Designing a nanobody against translation initiation factor 1A

The target is translation initiation factor 1A from Thermoprotei, an archaeal protein that helps start protein synthesis.

Target sequence: MSEVRRIRLPAEGEMLGKVIQLVGDDRARVFCADGKVRVCRIPGRYRKRMWVREGDIVLVVPWDFQPNRADIVHKYEKNEVDELRKAGFSEVLDKLEREEII

The site includes a strand near the target's N-terminus (R5 to I7), the following loop (R8 to E14), nearby M15, A33, D34 and P62, and a helical surface bearing A87, F89, V92 and K95. The binder is a 121-residue nanobody, numbered sequentially rather than by an antibody scheme.

Starting sequence: QVQLQESGGGLVQPGGSLRLSCAASGRTSRIAPMSWFRQAPGKEREFVATALSSFGLPFYADSVQGRFTVSRDNAKNTVYLQMNSLKPEDTAVYYCAIVQQGEGYTVEEYWGQGTQVTVSS

All structures and outcomes here are computed, not measured, and real binding may differ. Each candidate makes substitutions in the binder and is compared with the working design, the best so far.

Q: Is the binder predicted to bind the target better with V99W and Q101Y?

A: No, far worse. In CDR3, V99 rests against target A87, while Q101 lies against target L9 and hydrogen-bonds to the backbone of I7 and L9. The candidate has no reliable pose. Bulky rings may not fit here, and tyrosine lacks glutamine's amide.

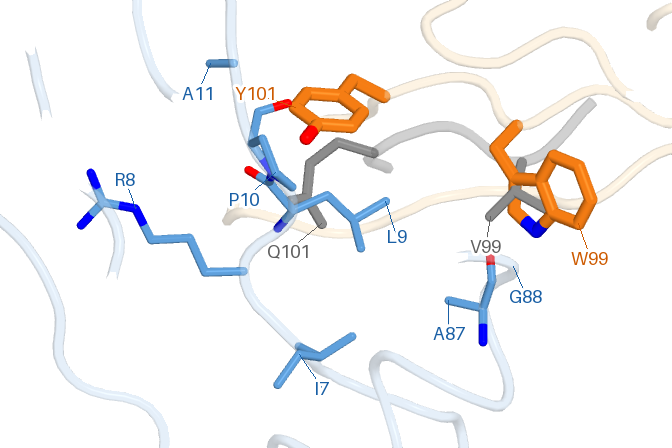
Q101Y and V99W overlaid on the earlier pose near target I7, L9 and A87, with old side chains gray, new ones orange and target residues blue. Each close-up shows one of several predicted models, with close polar atoms joined by dashes; the discussion ignores those that don't recur across predictions.

Q: Would R30T and Q100R be a step backward in the prediction?

A: Yes, binding worsens. R30 in CDR1 has no lasting target contact, and Q100 in CDR3 only grazes target L9. The candidate cannot be placed with confidence, and such sparse contacts do not explain why.

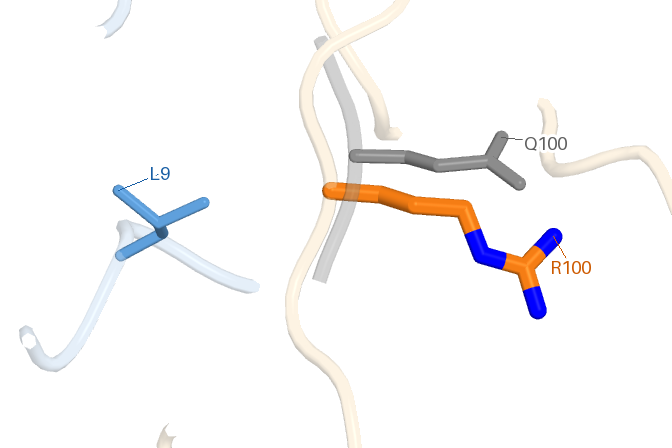
Q100R beside target L9.

Q: Briefly: Q100I, Y105G, T106E and predicted binding?

A: They impair it greatly. Besides Q100's light touch on target L9, CDR3 pairs backbone to backbone with target I7 through Y105, whose ring lies on R8, while T106 meets target V4 and R6. No dependable pose remains. Glycine may loosen this pairing, though its effect is not isolated.

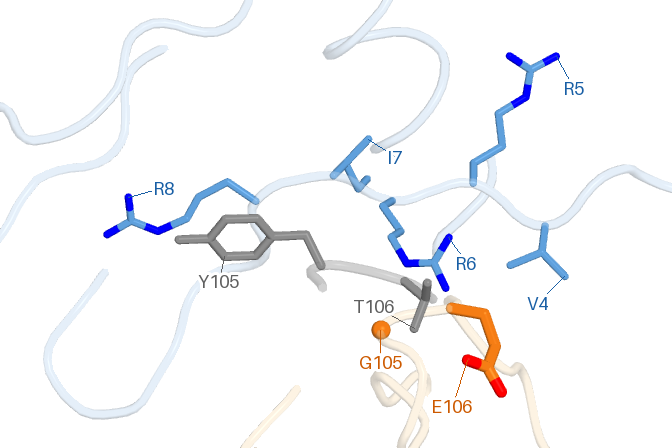
Y105G and T106E along target V4 to R8.

Q: Is binding expected to be better with P33A and T106V?

A: Yes, far better, and this becomes the working design. In CDR1, A33 gives up proline's contact with target F89, while binder L52 now reaches F89 and A32 meets target L9. V106 keeps threonine's contacts with target V4 and R6, with a methyl replacing the hydroxyl. Binder F55 gains a backbone hydrogen bond to target E14 but leaves P10, and I31 leaves target A11 and E12. The loops may be seating better, but neither substitution can claim the gain alone.

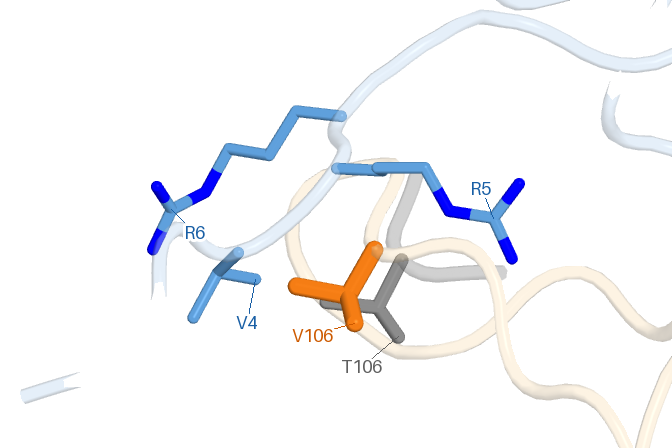
T106V next to target V4, R5 and R6.

Q: Would S29F and A32V set predicted binding back?

A: Yes, it worsens. In CDR1, position 29 stays clear of the target with either side chain, and V32 touches target L9 as alanine does. Binder V99 loses its contact with target A87, but the contacts offer little other explanation.

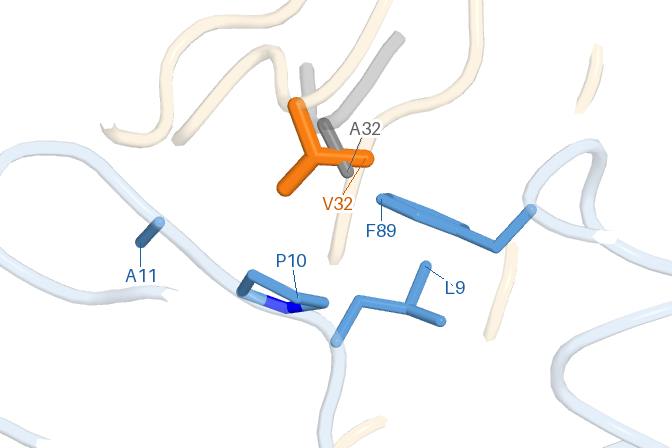
A32V near target L9, P10, A11 and F89.

Q: In short, what are F55W, V99L and V107L predicted to do to binding?

A: Impair it severely. F55 in CDR2 lies on target M15, V99 meets target A87, and V107 in CDR3 pairs with the backbone of target R5 while touching R5, I7 and L9. Every replacement is larger and no trustworthy pose emerges, so crowding is plausible.

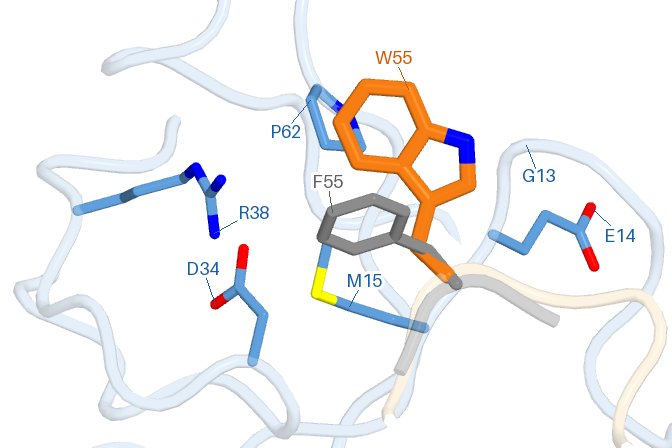
F55W among target G13, E14, M15, D34 and P62.

Q: Does the modelled binder do better with L52A and G104E?

A: No, worse. In CDR3, E104 forms a salt bridge with target R6, which glycine only brushes, and binder R30 reaches target A11. But in CDR2, A52 keeps only a trace of leucine's contact with target F89, and F55 loses its backbone bond to target E14. The lost hydrophobic packing may outweigh the new charge pair.

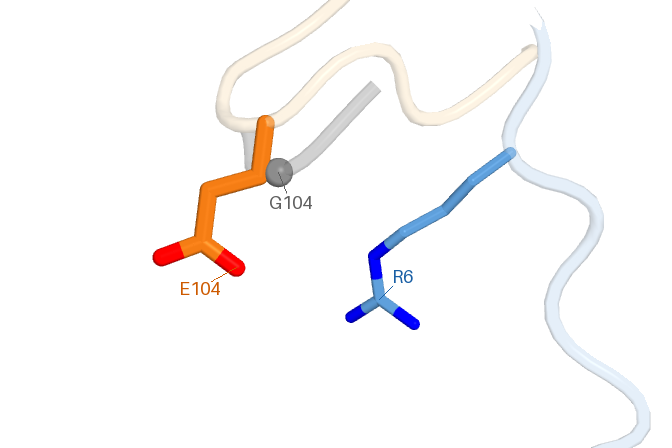
G104E beside target R6.

Q: Would L52G, F55A and V107E be an expected step backward?

A: Yes, a large one, with no convincing pose. The substitutions strip away the side chains covering target F89 and M15, and put a charge where V107 meets target I7 and L9. Target R5 is close, but its opposite charge apparently cannot make up for so much lost nonpolar surface.

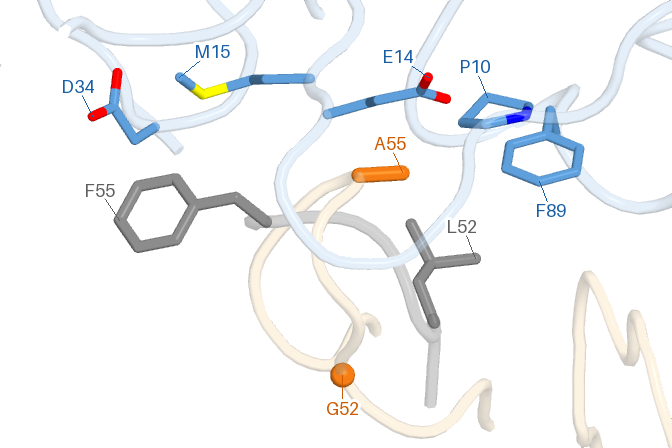
F55A and L52G laid onto the earlier pose near target M15 and F89.

Q: Briefly: L52E, Q101Y and computed binding?

A: They impair it badly, leaving the pose uncertain. A carboxylate replaces the leucine against target F89, and a ring replaces the amide that bonds to the backbone of target I7 and L9. Either could be costly, and Q101Y has now appeared twice with this result.

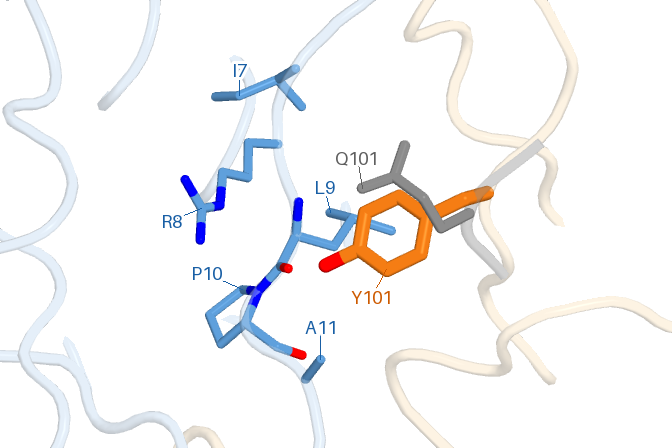
Q101Y superimposed on the earlier pose, beside target I7 to A11.

Q: Is the target predicted to be bound better with A32S, F55G and Y105G?

A: No, much worse, and the binder finds no reliable position. Serine brings a hydroxyl to A32's contact with target L9, while the glycines remove the rings on target M15 and on I7 and R8. Lost packing and floppier loops are likely contributors.

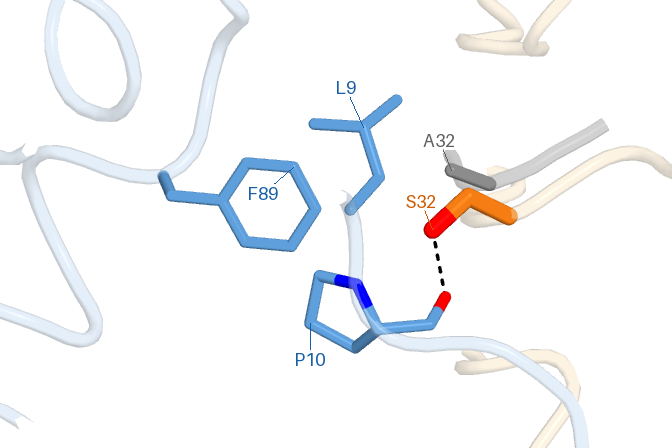
A32S near target L9, P10 and F89.

Q: Would F55Y and Y105N move the prediction backward?

A: No, it is more like standing still, so the working design stays. Y55 keeps the backbone bond to target E14 and the M15 contact, adding G13 and P62. N105 preserves tyrosine's backbone pairing with target I7 and its contacts with I7 and R8. Binder R30 gains a hydrogen bond to target L9's backbone and touches A11. Position 105 apparently does not require a ring.

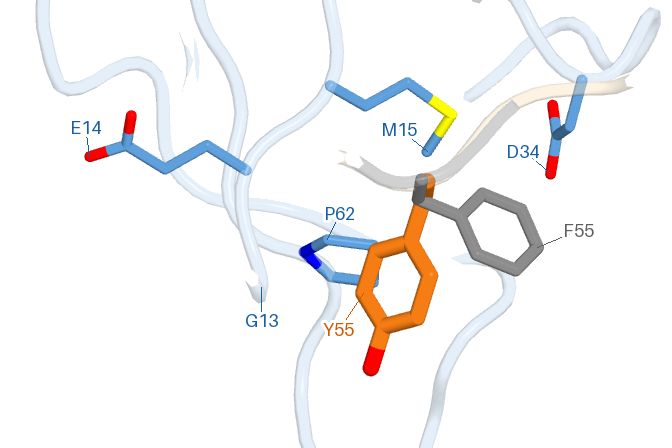
F55Y among target G13, E14, M15 and P62.

Q: Briefly: S54D, Q100W and expected binding?

A: They impair it sharply. S54 in CDR2 sits against target P10, and Q100 skims target L9. No firm pose is found. Aspartate might be repelled by the loop's acidic E12 and E14, or tryptophan might be too large.

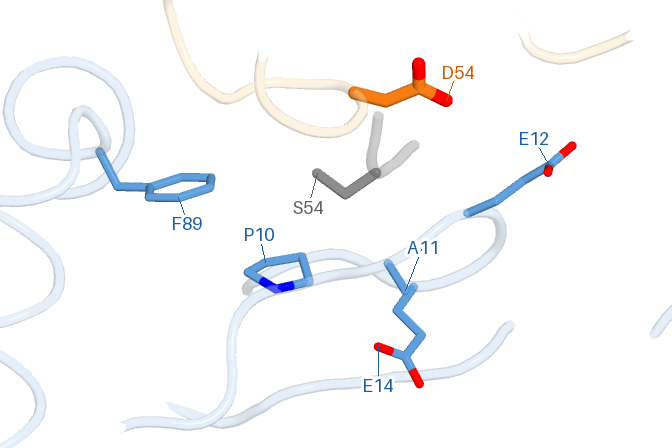
S54D near target P10, E12 and E14.

Q: Does predicted binding improve with L52G and S53D?

A: No, it is far worse. G52 loses target F89. In CDR2, S53 grazes target A11 and E12, whereas D53 grazes P10, A11 and acidic E14. Binder S54 leaves target P10, and F55 loses its bond to E14. Binder L57 trades target I102 for D34, and R30 reaches target A11. Uncovering F89 and bringing like charges together could both hurt.

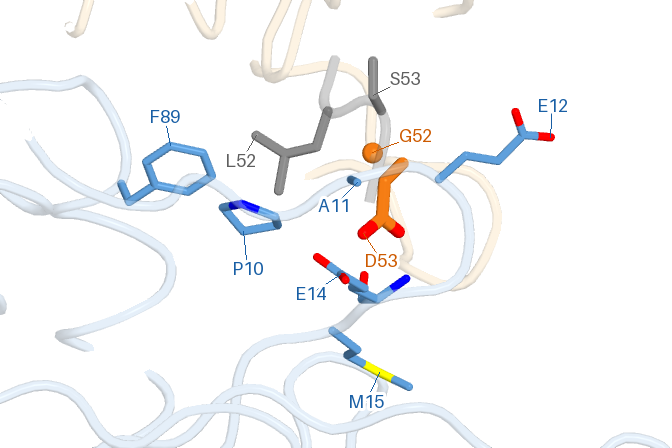
S53D and L52G near target P10, A11, E14 and F89.

Q: Would S54A, Q101F and G104E be a predicted setback?

A: Yes, a large one, with no credible pose. Position 54, against target P10, loses its hydroxyl, and position 104 gains a charge near target R6. Phenylalanine cannot make Q101's side-chain bonds to the backbone of target I7 and L9, a likely cause given the results with tyrosine.

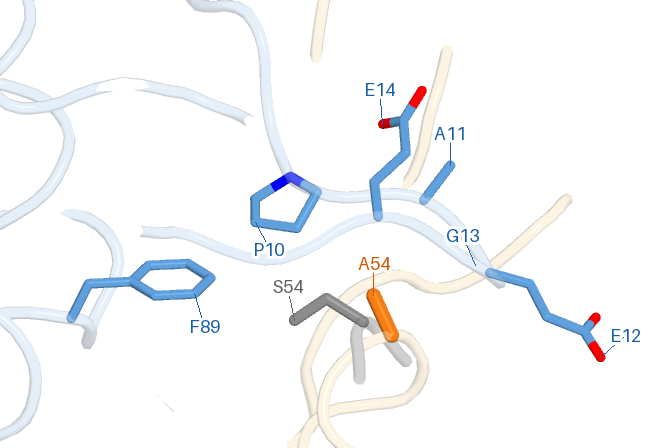
S54A beside target P10 to E14.

Q: In brief: L52I, V106W and modelled binding?

A: They improve it, and both enter the working design. I52 keeps target F89 and adds V92, while W106 lies on target V4 and R6 as valine does. Binder F55 now rests on target E14 without the backbone bond, S54 leaves target P10, and L57 moves from target I102 to M15 and A33. Broader nonpolar packing may explain the joint gain.

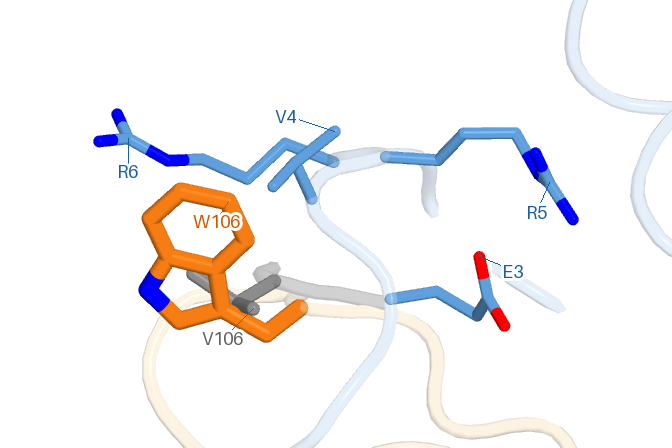
V106W beside target E3 to R6.

Q: Is the binder expected to bind better with A32V, I52L and G104E?

A: No, far worse, and its pose shifts. V32 adds target F89 to its L9 contact, but L52 loses target V92, and E104 merely brushes target R6, like glycine. Binder F47 leaves target E91, and F55 leaves target G13 and E14. Binder S53 meets target A11, while R30 forms a salt bridge with target E14 but nears the like-charged R8. The shift may matter more than any single contact.

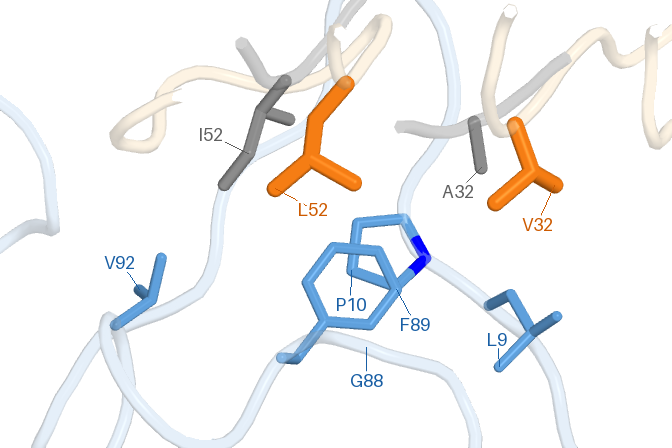
A32V and I52L near target L9, F89 and V92.

Q: Would A32V and F55G be a step backward for computed binding?

A: Yes, a big one, and no pose is dependable. Valine enlarges the side chain against target L9, while glycine removes the ring spanning target G13, E14, M15 and P62. That loss is the likelier cause, since every candidate shrinking position 55 has fared badly.

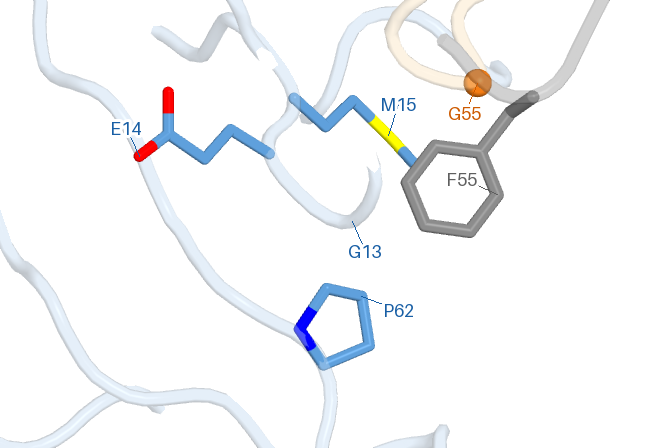
F55G overlaid on the earlier pose, by target G13, E14, M15 and P62.

Q: Briefly: A32V, P58T, G104E and predicted binding?

A: They improve it, and all join the working design. V32 touches target F89 as well as L9, and E104 turns a faint contact with target R6 into a salt bridge. Binder V107 loses its contact with target I7. Position 58 in CDR2 has no lasting target contact as proline or threonine. A32V and G104E fare badly together alongside I52L, so their value seems to depend on keeping I52, adding T58, or both.

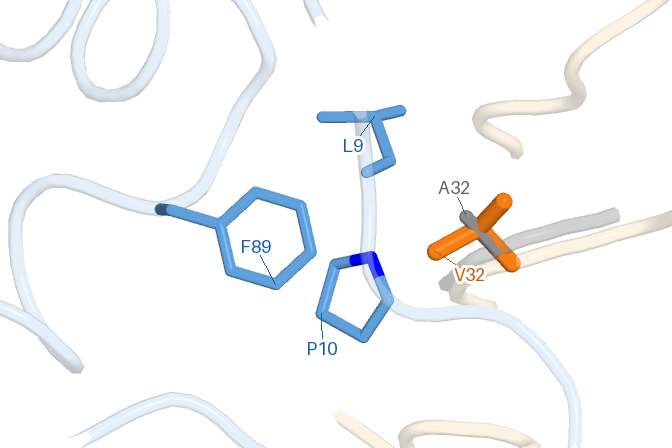
A32V near target L9, P10 and F89.

Q: Is binding predicted to be better with R30P and Y105W?

A: No, about the same, so neither is kept. P30 gives up arginine's hydrogen bond to target P10's backbone and its A11 contact. W105 retains the pairing with target I7 and the R8 contact, adding packing on R6 and I7, while binder S53 hydrogen-bonds to target E12. Gains and losses may cancel.

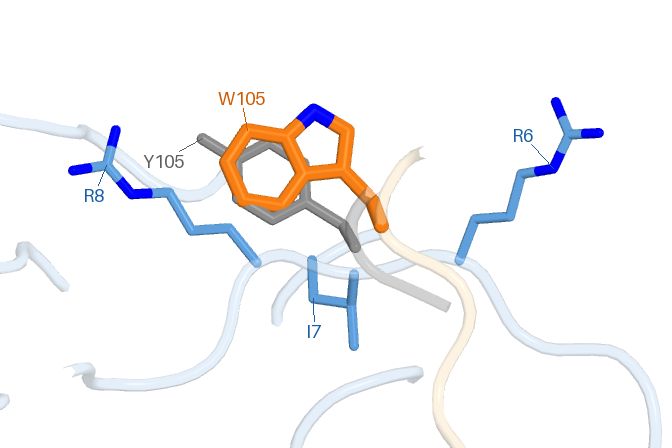
Y105W along target R6, I7 and R8.

The best design overall carries A32V, P33A, L52I, P58T, G104E and T106W. It is predicted to bind far better than the start, with a confidently modelled interface.

Final sequence: QVQLQESGGGLVQPGGSLRLSCAASGRTSRIVAMSWFRQAPGKEREFVATAISSFGLTFYADSVQGRFTVSRDNAKNTVYLQMNSLKPEDTAVYYCAIVQQGEEYWVEEYWGQGTQVTVSS

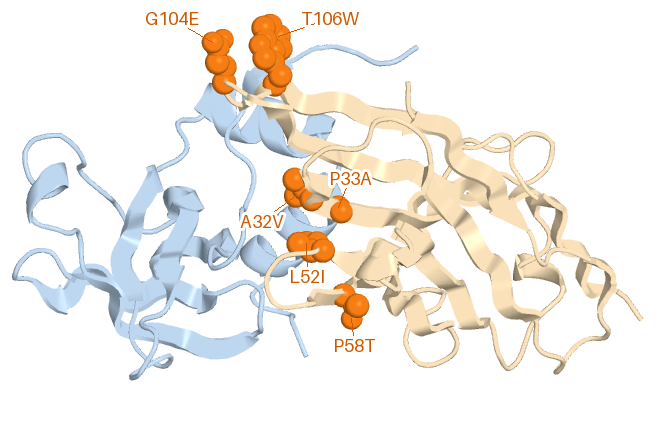
The final complex, with the target pale blue, the binder pale orange and side chains that differ from the start as orange spheres.

The predictions favor a CDR3 that pairs with the target's N-terminal strand through the backbones of binder positions 105 and 107. Tyrosine, asparagine and tryptophan all appear workable at 105, with valine at 107 and a nonpolar side chain at 106 over target V4 and R6. Binder Q101 supplies an amide for the backbone of target I7 and L9, and E104 can pair with target R6, although it appears in poor candidates too.

Elsewhere, the favored design puts branched hydrophobic side chains at binder positions 32 and 52 against target F89, a phenylalanine or tyrosine ring at 55 over target M15 and P62, and serine at 54, bonding to the backbone of target A11, G13 and E14. Binder F59 covers target V92, and framework D62 pairs with target K95.

The predictions disfavor rings at binder position 101, tiny or charged residues at 52, shrinking 55, glycine at 105, and aspartate at 53 or 54 beside the target's acidic loop. Because the substitutions always come in groups, each of these preferences is an inference.